# A minibinder for a mechanosensitive channel protein from Enterobacteriaceae

The binder covered a largely hydrophobic helical face of its target, a mechanosensitive ion channel family protein from Enterobacteriaceae, together with a neighbouring strand and loop. The 85-residue minibinder met this surface with helices 2 and 3, while helix 1 stayed clear. All structures and binding effects below were computed, and none was measured.

Target sequence, possibly one domain of the protein: GIGFGLQAIVQNFISGLILLTERPVKVGDWVSLGGVEGDIRRINVRATEIQMGDRSTVIVPNSQFISQTVRNVTMGNALGVVGVILT

Starting binder: SYYEKRRRLRQRMIRAARRLVRDVREIIKEGGSEDDVENALQDFMDAIKEILKDTDDRELIAEIRKLAEETVYEAADEYEKARSQ

Predicted starting complex, target first:
Amino acid sequence: GIGFGLQAIVQNFISGLILLTERPVKVGDWVSLGGVEGDIRRINVRATEIQMGDRSTVIVPNSQFISQTVRNVTMGNALGVVGVILT
Amino acid sequence: SYYEKRRRLRQRMIRAARRLVRDVREIIKEGGSEDDVENALQDFMDAIKEILKDTDDRELIAEIRKLAEETVYEAADEYEKARSQ
Repeated sequence: GIGFGLQAIVQNFISGLILLTERPVKVGDWVSLGGVEGDIRRINVRATEIQMGDRSTVIVPNSQFISQTVRNVTMGNALGVVGVILT
Repeated sequence: SYYEKRRRLRQRMIRAARRLVRDVREIIKEGGSEDDVENALQDFMDAIKEILKDTDDRELIAEIRKLAEETVYEAADEYEKARSQ
């Protein structure tokens, strides 16, 4: 049968690994991407948690987070790839 | 020393990679789901995070990334082949 999204899980894992190893940003950095703005809180296996100014949390797939231009307002970086320093 | 620390971190990474492969093989044997594989991958990522806290050595980080990618692709392929049979 056709897979249940394991390809997507693996793709997001690899994207998360890129974020962890390239480290262009860190936990607490304010970032903006694709209509989402907020502080990076943590990278999980398939998605990154971003906390917006009004306490809401947005779950962004790691692959989407990597594939879009990301503005790192705290560090002034504007890349299609954004790193996160996890605590 | 630098070389001993690098060796220890590499051994930790190899151990984490072997654990992922073992976990996926257990998932296959028990008829587990993609959600189970995701949980194993989360554990693997957590281990990688801990290893990365202990080094700023860019060559070692690149080696860790390459091994992690290879391991995940191999484990995923093994799961997918088992599911298609």

Each design was built on the incumbent, the best design up to that point, and compared with it. Edits were carried forward only if they improved on it, and they always refer to binder residues.

## 1. p.Gln42Asn/p.Met45Ser/p.Glu69Arg

On binder helix 2, Gln42 touched target Val45 and hydrogen-bonded to its backbone, while Met45 lay against target Phe13, Gly16, Leu20 and Val45. On helix 3, Glu69 touched target Ile14. With these edits, the complex was predicted to form less readily.

Asn42 kept its contact but lost the hydrogen bond, Arg69 still met Ile14, and Ser45 only grazed the target. Serine may have been too short to fill the space methionine left, although no edit was tested alone.

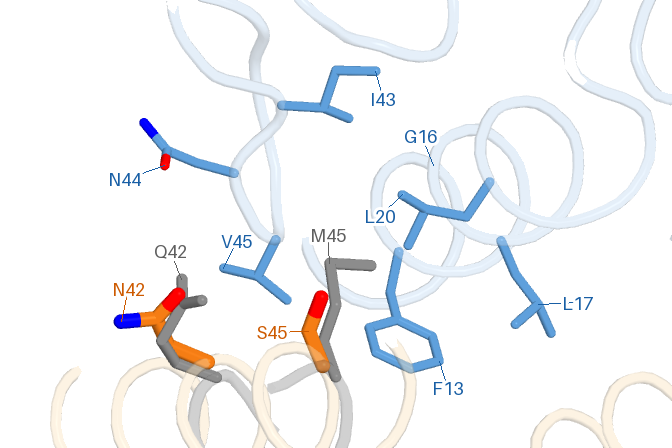
Binder edits p.Met45Ser and p.Gln42Asn near target Phe13, Leu20 and Val45, with old side chains in gray, new ones in orange and target residues in blue. The close-ups each come from a single predicted structure, whose polar contacts are dashed; a bond that most other predictions lack is treated as absent in the text.

## 2. p.Met45Tyr/p.Leu52Asp/p.Ala76Phe

Binder Met45 sat among target Phe13, Gly16, Leu20 and Val45. Further along helix 2, Leu52 rested on target Leu20 and made a backbone hydrogen bond to target Arg23, while Ala76 on helix 3 touched target Leu6. Introducing the edits sharply decreased predicted affinity.

The binder could not be placed reliably, so its new contacts were unknown. Crowding by the aromatic rings and a charge against a hydrophobic surface were both plausible causes.

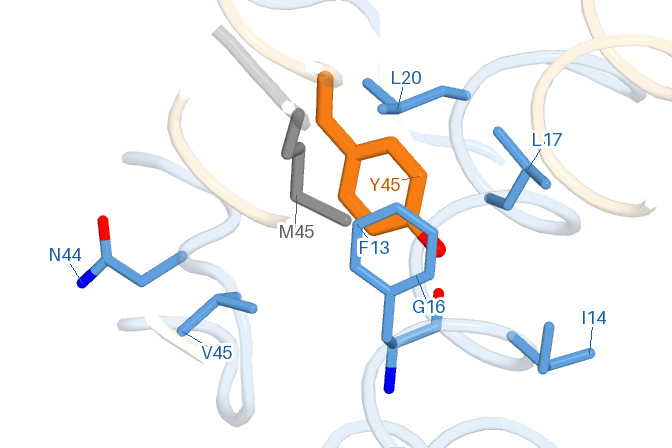
Binder edit p.Met45Tyr, overlaid on the incumbent's pose, near target Phe13, Leu17, Leu20 and Val45.

## 3. p.Asp56Tyr

Binder Asp56, in the loop between helices 2 and 3, formed a salt bridge with target Arg23. In the model, this design brought no real change from the incumbent.

Tyr56 lay against Arg23, and binder Glu80 picked up a contact with target Gly3. Either the ring compensated for the lost charge pair, or this peripheral bridge had contributed little.

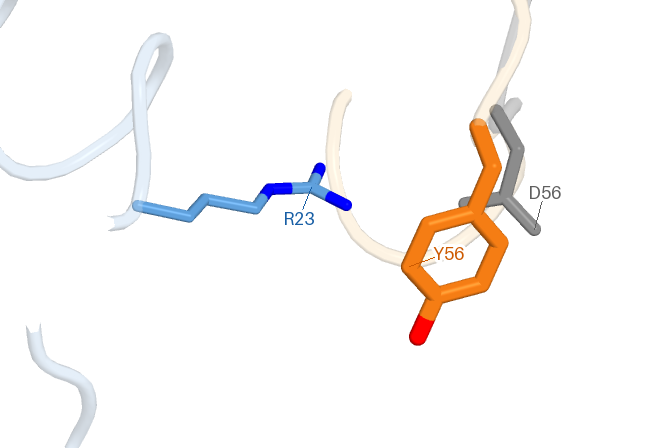
Binder edit p.Asp56Tyr beside target Arg23.

## 4. p.Glu38Gln/p.Leu41Ile/p.Lys53Val

All of these positions lay on binder helix 2. Glu38 touched target Ile9, Val45 and Arg46, forming a salt bridge with the arginine. Leu41 leaned on target Phe13, and Lys53 just brushed target Thr87. Computed affinity following the edits turned out lower.

Gln38 traded the salt bridge for a hydrogen bond and left Val45. Ile41 reached both Phe13 and Val45, binder Ile48 gained Phe13, and Val53 had no lasting contact. The contacts gave no clear explanation, though β-branched isoleucine and valine generally suit a helix less well than the residues they replaced.

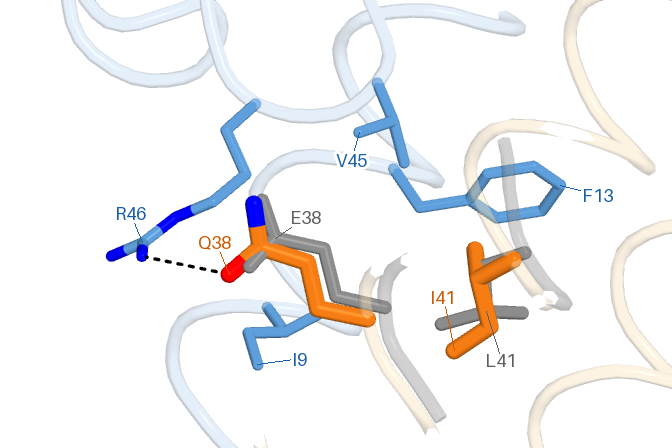
Binder edits p.Glu38Gln and p.Leu41Ile near target Ile9, Phe13, Val45 and Arg46.

## 5. p.Glu38Met

Here binder Glu38, with its salt bridge to target Arg46 and contacts with target Ile9 and Val45, was changed alone. The complex was expected to form about as readily as before.

Met38 touched only Ile9, and binder Arg65 lost its contact with target Leu17. The salt bridge thus seemed dispensable, at least with a hydrophobic side chain against Ile9. Its loss was therefore a doubtful explanation for design 4.

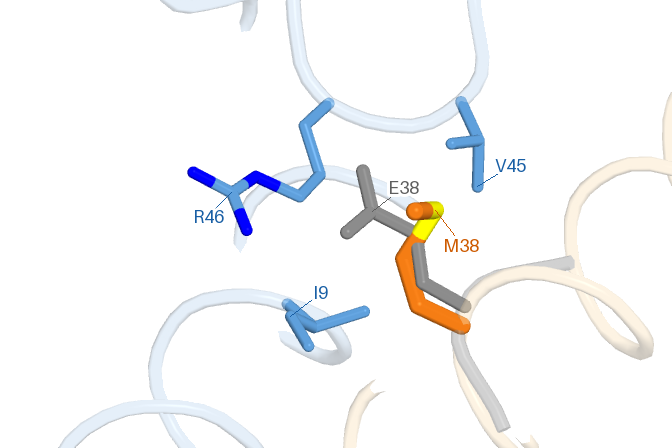
Binder edit p.Glu38Met near target Ile9, Val45 and Arg46.

## 6. p.Glu69Trp

Binder Glu69 lay against target Ile14 from helix 3. Introducing tryptophan left modelled affinity essentially unchanged.

Trp69 touched the same isoleucine and found no additional partner. The position apparently had room for a large ring but offered little reward for one.

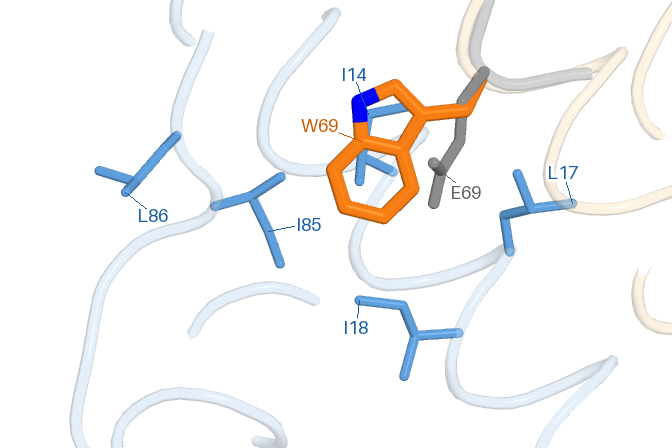
Binder edit p.Glu69Trp near target Ile14, Leu17 and Ile18.

## 7. p.Met45Gln

Binder Met45 spanned Phe13, Gly16 and Leu20 on the target's helix and Val45 in the target's loop. Replacing it with glutamine was a predicted improvement on the incumbent, and the edit was carried forward.

Gln45 still lay against Phe13 and Leu20, and it now hydrogen-bonded to the backbone of target Asn44 and Val45. Elsewhere, binder Leu52 lost its backbone hydrogen bond and binder Arg65 left target Leu17. Glutamine probably suited this site because it has nearly the reach of methionine and ends in an amide that can pair with exposed backbone. The shorter serine and bulkier tyrosine tried earlier lacked that combination.

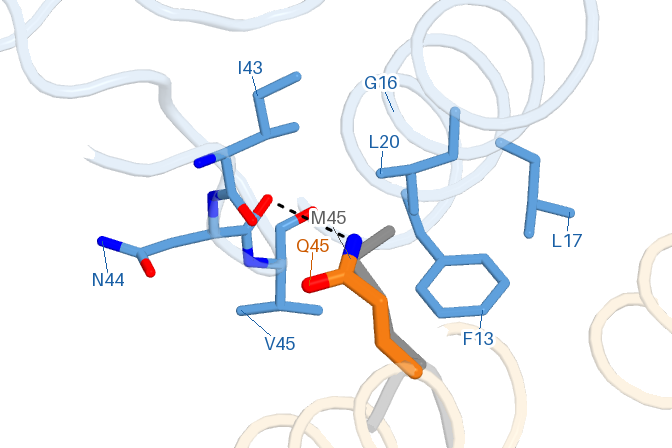
Binder edit p.Met45Gln near target Phe13, Leu20, Asn44 and Val45.

## 8. p.Gln42Arg/p.Tyr73Arg/p.Glu80Leu

Binder Gln42 touched target Val45 and hydrogen-bonded to its backbone. On helix 3, Tyr73 covered target Val10 and Ile14, and Glu80 met target Leu6. Predicted affinity following the edits turned out higher, and this design became the incumbent.

Arg42 stayed on Val45 without the hydrogen bond, Arg73 kept only Ile14, and Leu80 rested on Leu6. Binder Glu38 lost its contact with target Val45. Leucine is a more natural neighbour for Leu6 than a carboxylate is, but the gain could not be assigned to any one edit.

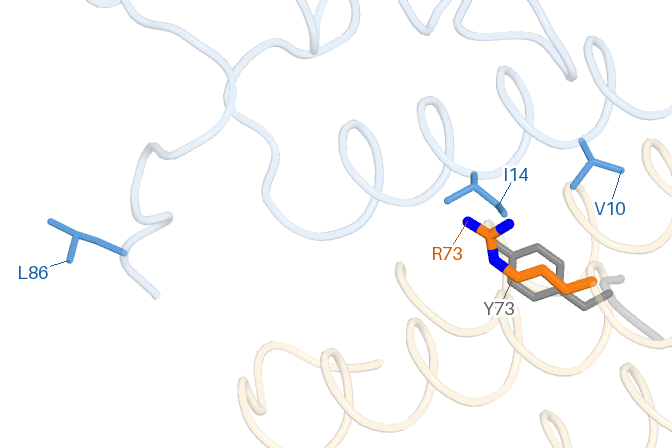
Binder edit p.Tyr73Arg near target Val10, Ile14 and Leu86.

## 9. p.Leu20Phe

The binder's own Leu20, on helix 1, had no regular contact with the target. With phenylalanine there, the complex was predicted to form about as readily.

Phe20 also stayed away from the interface. Binder Phe44 lost its contact with target Phe13 at no evident cost, suggesting that this contact was a minor one.

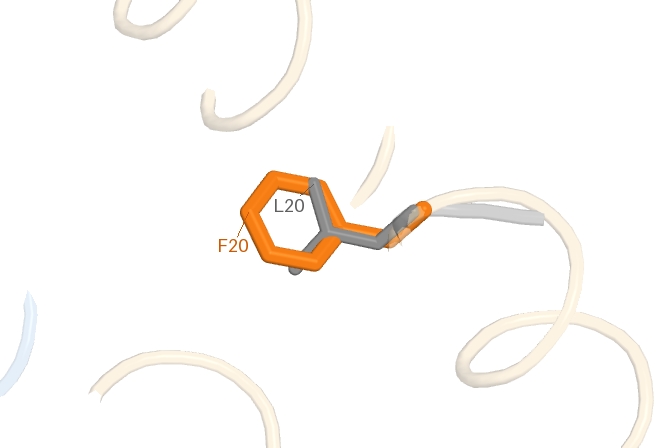
Binder edit p.Leu20Phe, with no target residue close enough to be drawn.

## 10. p.Met13Phe/p.Lys29Arg/p.Arg65Ala

Binder Met13 and Lys29 sat on helix 1, away from the target. In the incumbent, Arg65 on helix 3 lay across target Ile18 and Thr21. Introducing the edits greatly decreased computed affinity.

The new helix 1 residues remained out of contact, and Ala65 kept only Thr21. Binder Ile48 gained target Leu17 while binder Ala68 lost it, and Gln45 lost its hydrogen bond to target Asn44. As the only edit at the interface, p.Arg65Ala was the likeliest cause, though this design could not isolate it.

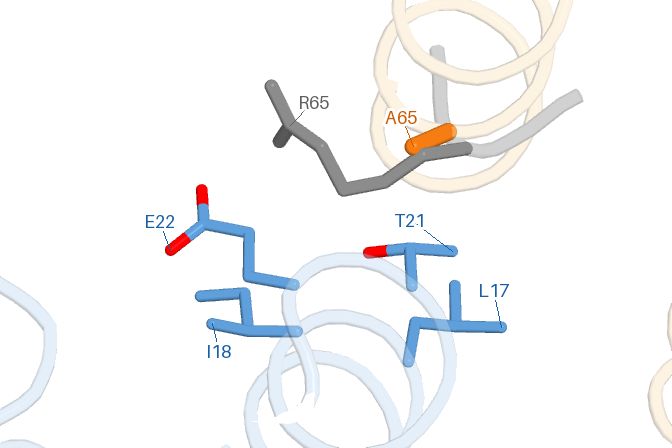
Binder edit p.Arg65Ala near target Leu17, Ile18, Thr21 and Glu22.

## 11. p.Glu26Arg/p.Arg65Ala/p.Ala68Thr

Binder Glu26 on helix 1 made no stable target contact. On helix 3, Arg65 covered target Ile18 and Thr21, and Ala68 faced target Leu17. The model rated this design a large regression from the incumbent.

No dependable binding geometry emerged. The design shared p.Arg65Ala with the previous one, adding to the suspicion against that edit. A branched, polar threonine may also have fitted poorly beside Leu17.

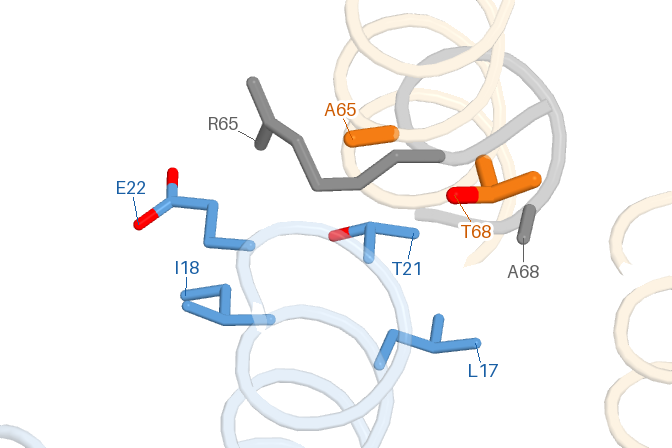
Binder edits p.Arg65Ala and p.Ala68Thr near target Leu17, Ile18 and Thr21.

## 12. p.Leu41Val/p.Leu52Ile/p.Leu80Gln

Each of these binder leucines touched the target: Leu41 at Phe13, Leu52 at Leu20 and Thr21, and Leu80 at Leu6. Expected affinity following the edits turned out much lower.

The arrangement of the complex was too uncertain to read contacts from. Valine and isoleucine keep leucine's hydrophobicity but branch nearer the backbone, so a change in shape may have mattered, as may the polar Gln80.

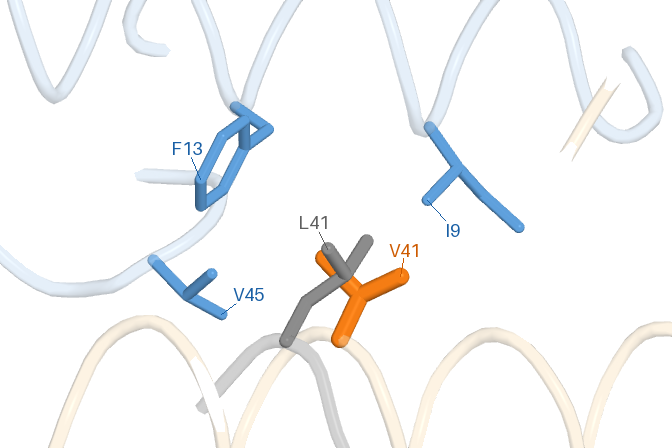
Binder edit p.Leu41Val near target Ile9, Phe13 and Val45.

## 13. p.Lys5Leu

Binder Lys5, near the start of helix 1, did not engage the target. With leucine in its place, the modelled complex formed about as readily.

Leu5 made no lasting contact either, so the added hydrophobicity presumably had nothing on the target to act on.

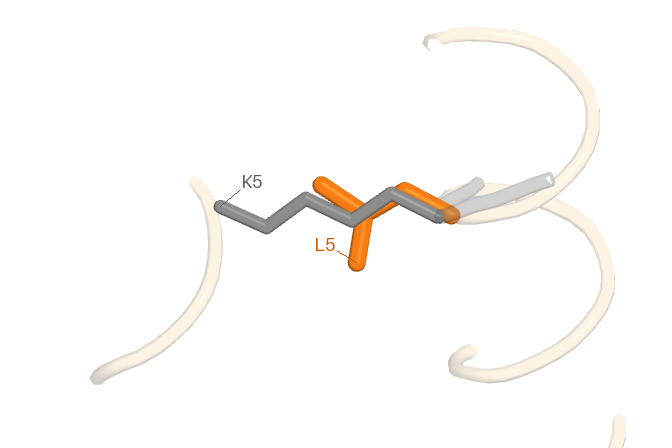
Binder edit p.Lys5Leu, with no target residue within drawing range.

## 14. p.Arg65Ala

This design changed only binder Arg65, which covered target Ile18 and Thr21. Introducing alanine decreased predicted affinity by a wide margin.

Ala65 retained Thr21 but no longer reached Ile18. The edit was therefore damaging enough by itself to account for designs 10 and 11. Arginine's long aliphatic stem probably shielded Ile18 in a way a methyl group could not. Its charge may also have helped, although the starting design's salt bridge to target Glu22 was not seen in the incumbent.

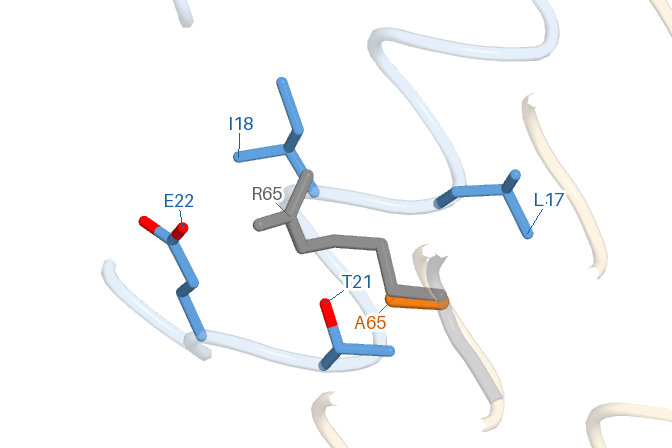
Binder edit p.Arg65Ala beside target Ile18 and Thr21, with Leu17 and Glu22 nearby.

## 15. p.Asp35Ala

Binder Asp35 lay on helix 2 but had no consistent partner on the target. The computed result was no appreciable change from the incumbent.

Ala35 was likewise out of contact. Even on an interface helix, a side chain that did not face the target seemed to matter little.

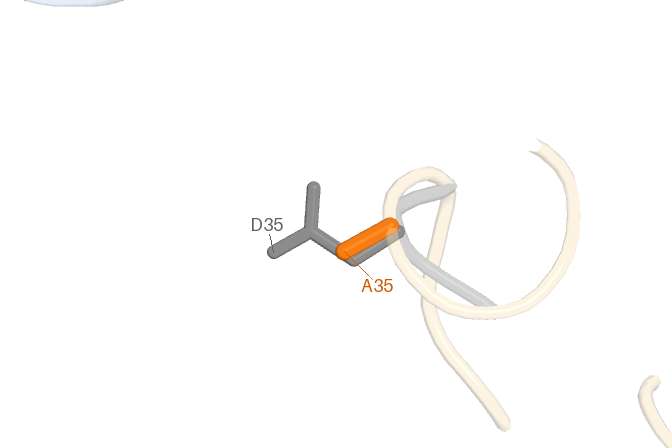
Binder edit p.Asp35Ala, with no target residue near enough to show.

## 16. p.Glu34Arg

Near the start of binder helix 2, Glu34 lay against target Gly5 and Leu6 and hydrogen-bonded to the Leu6 backbone. Predicted affinity following the charge reversal turned out far lower.

Arg34 still touched Leu6 but lost both Gly5 and the hydrogen bond. Binder Gln45 also lost its bond to target Asn44. A carboxylate can accept a hydrogen bond from an exposed backbone NH at the start of a target helix, whereas arginine's side chain is a donor. Losing that anchor may have loosened helix 2 further along.

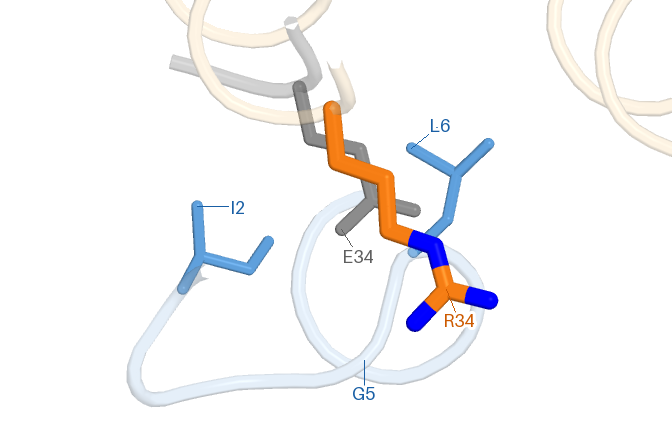
Binder edit p.Glu34Arg near target Ile2, Gly5 and Leu6.

## 17. p.Leu52Ala

Binder Leu52 rested on target Leu20 and Thr21 at the far end of helix 2. With alanine there, the complex was expected to form far less readily.

The model no longer settled on a trustworthy placement. Leucine probably filled a hydrophobic gap, and may also have supported the binder's own fold. Designs with aspartate and isoleucine here had fared similarly, consistent with a need for leucine's shape, though both carried other edits.

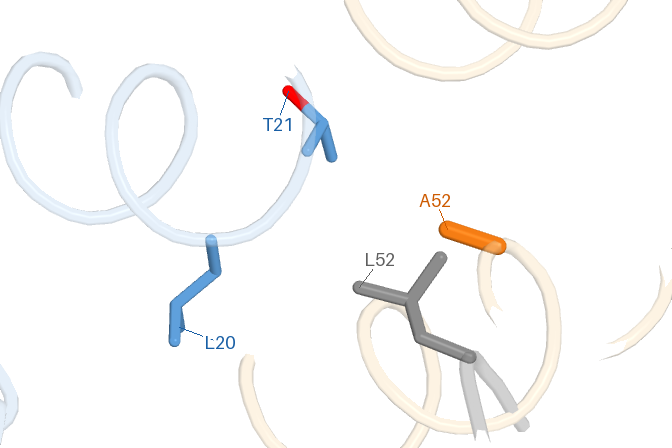
Binder edit p.Leu52Ala near target Leu20 and Thr21.

## 18. p.Arg58Met/p.Ala68Ile/p.Val72Leu

On binder helix 3, Arg58 had no regular target contact, Ala68 faced target Leu17, and Val72 touched target Val10 and Phe13. Introducing the edits steeply decreased modelled affinity.

Again the binder's position was unresolved. Enlarging both 68 and 72 may have crowded a close-fitting surface. That reading agreed with design 11, which also enlarged Ala68, but neither design isolated the position.

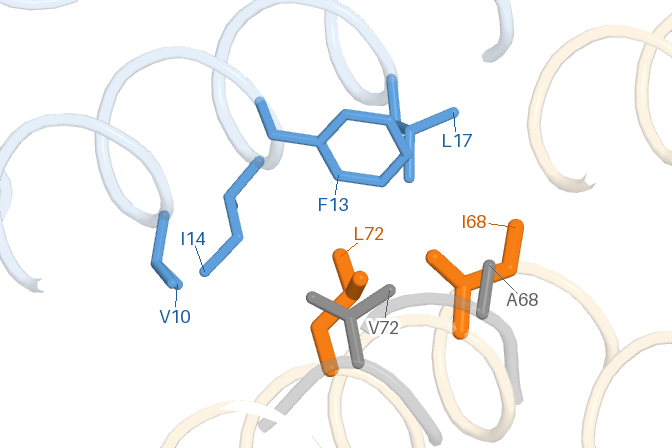
Binder edits p.Val72Leu and p.Ala68Ile near target Val10, Phe13, Ile14 and Leu17.

## The best design

Design 8 was the best overall, carrying p.Gln42Arg/p.Met45Gln/p.Tyr73Arg/p.Glu80Leu relative to the start. It was predicted to bind far better than the starting binder, with a confidently modelled interface.

Final binder: SYYEKRRRLRQRMIRAARRLVRDVREIIKEGGSEDDVENALRDFQDAIKEILKDTDDRELIAEIRKLAEETVREAADEYLKARSQ

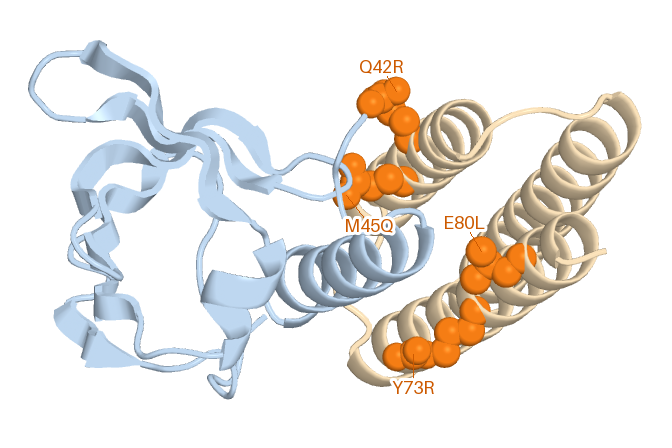
The whole final complex, with the target in pale blue, the binder in pale orange and side chains that differ from the start as orange spheres.

## What the predictions favored

The predictions favored close hydrophobic contact along the target's helical face, secured by hydrogen bonds to its exposed backbone. Single edits gave the firmest evidence. Binder position 34 favored an acceptor, glutamate, for the backbone of target Leu6. Position 45 favored glutamine, which lay on target Phe13 and Leu20 while bonding to the backbone of target Asn44 and Val45. Position 52 favored leucine against target Leu20 and Thr21, and position 65 the long side chain of arginine over target Ile18 and Thr21.

Combined edits gave weaker support for keeping binder Leu41 on target Phe13, the compact Ala68, Val72 and Ala76 along helix 3, and Arg42, Arg73 and Leu80 as a set. Binder positions 38, 56 and 69 tolerated substitution, and single edits away from the interface gained nothing.

The clearest changes to avoid were reversing the charge at binder position 34 and trimming 52 or 65 to alanine. More tentatively, the predictions also disfavored β-branched replacements for the interface leucines and added bulk where helix 3 lay close to the target.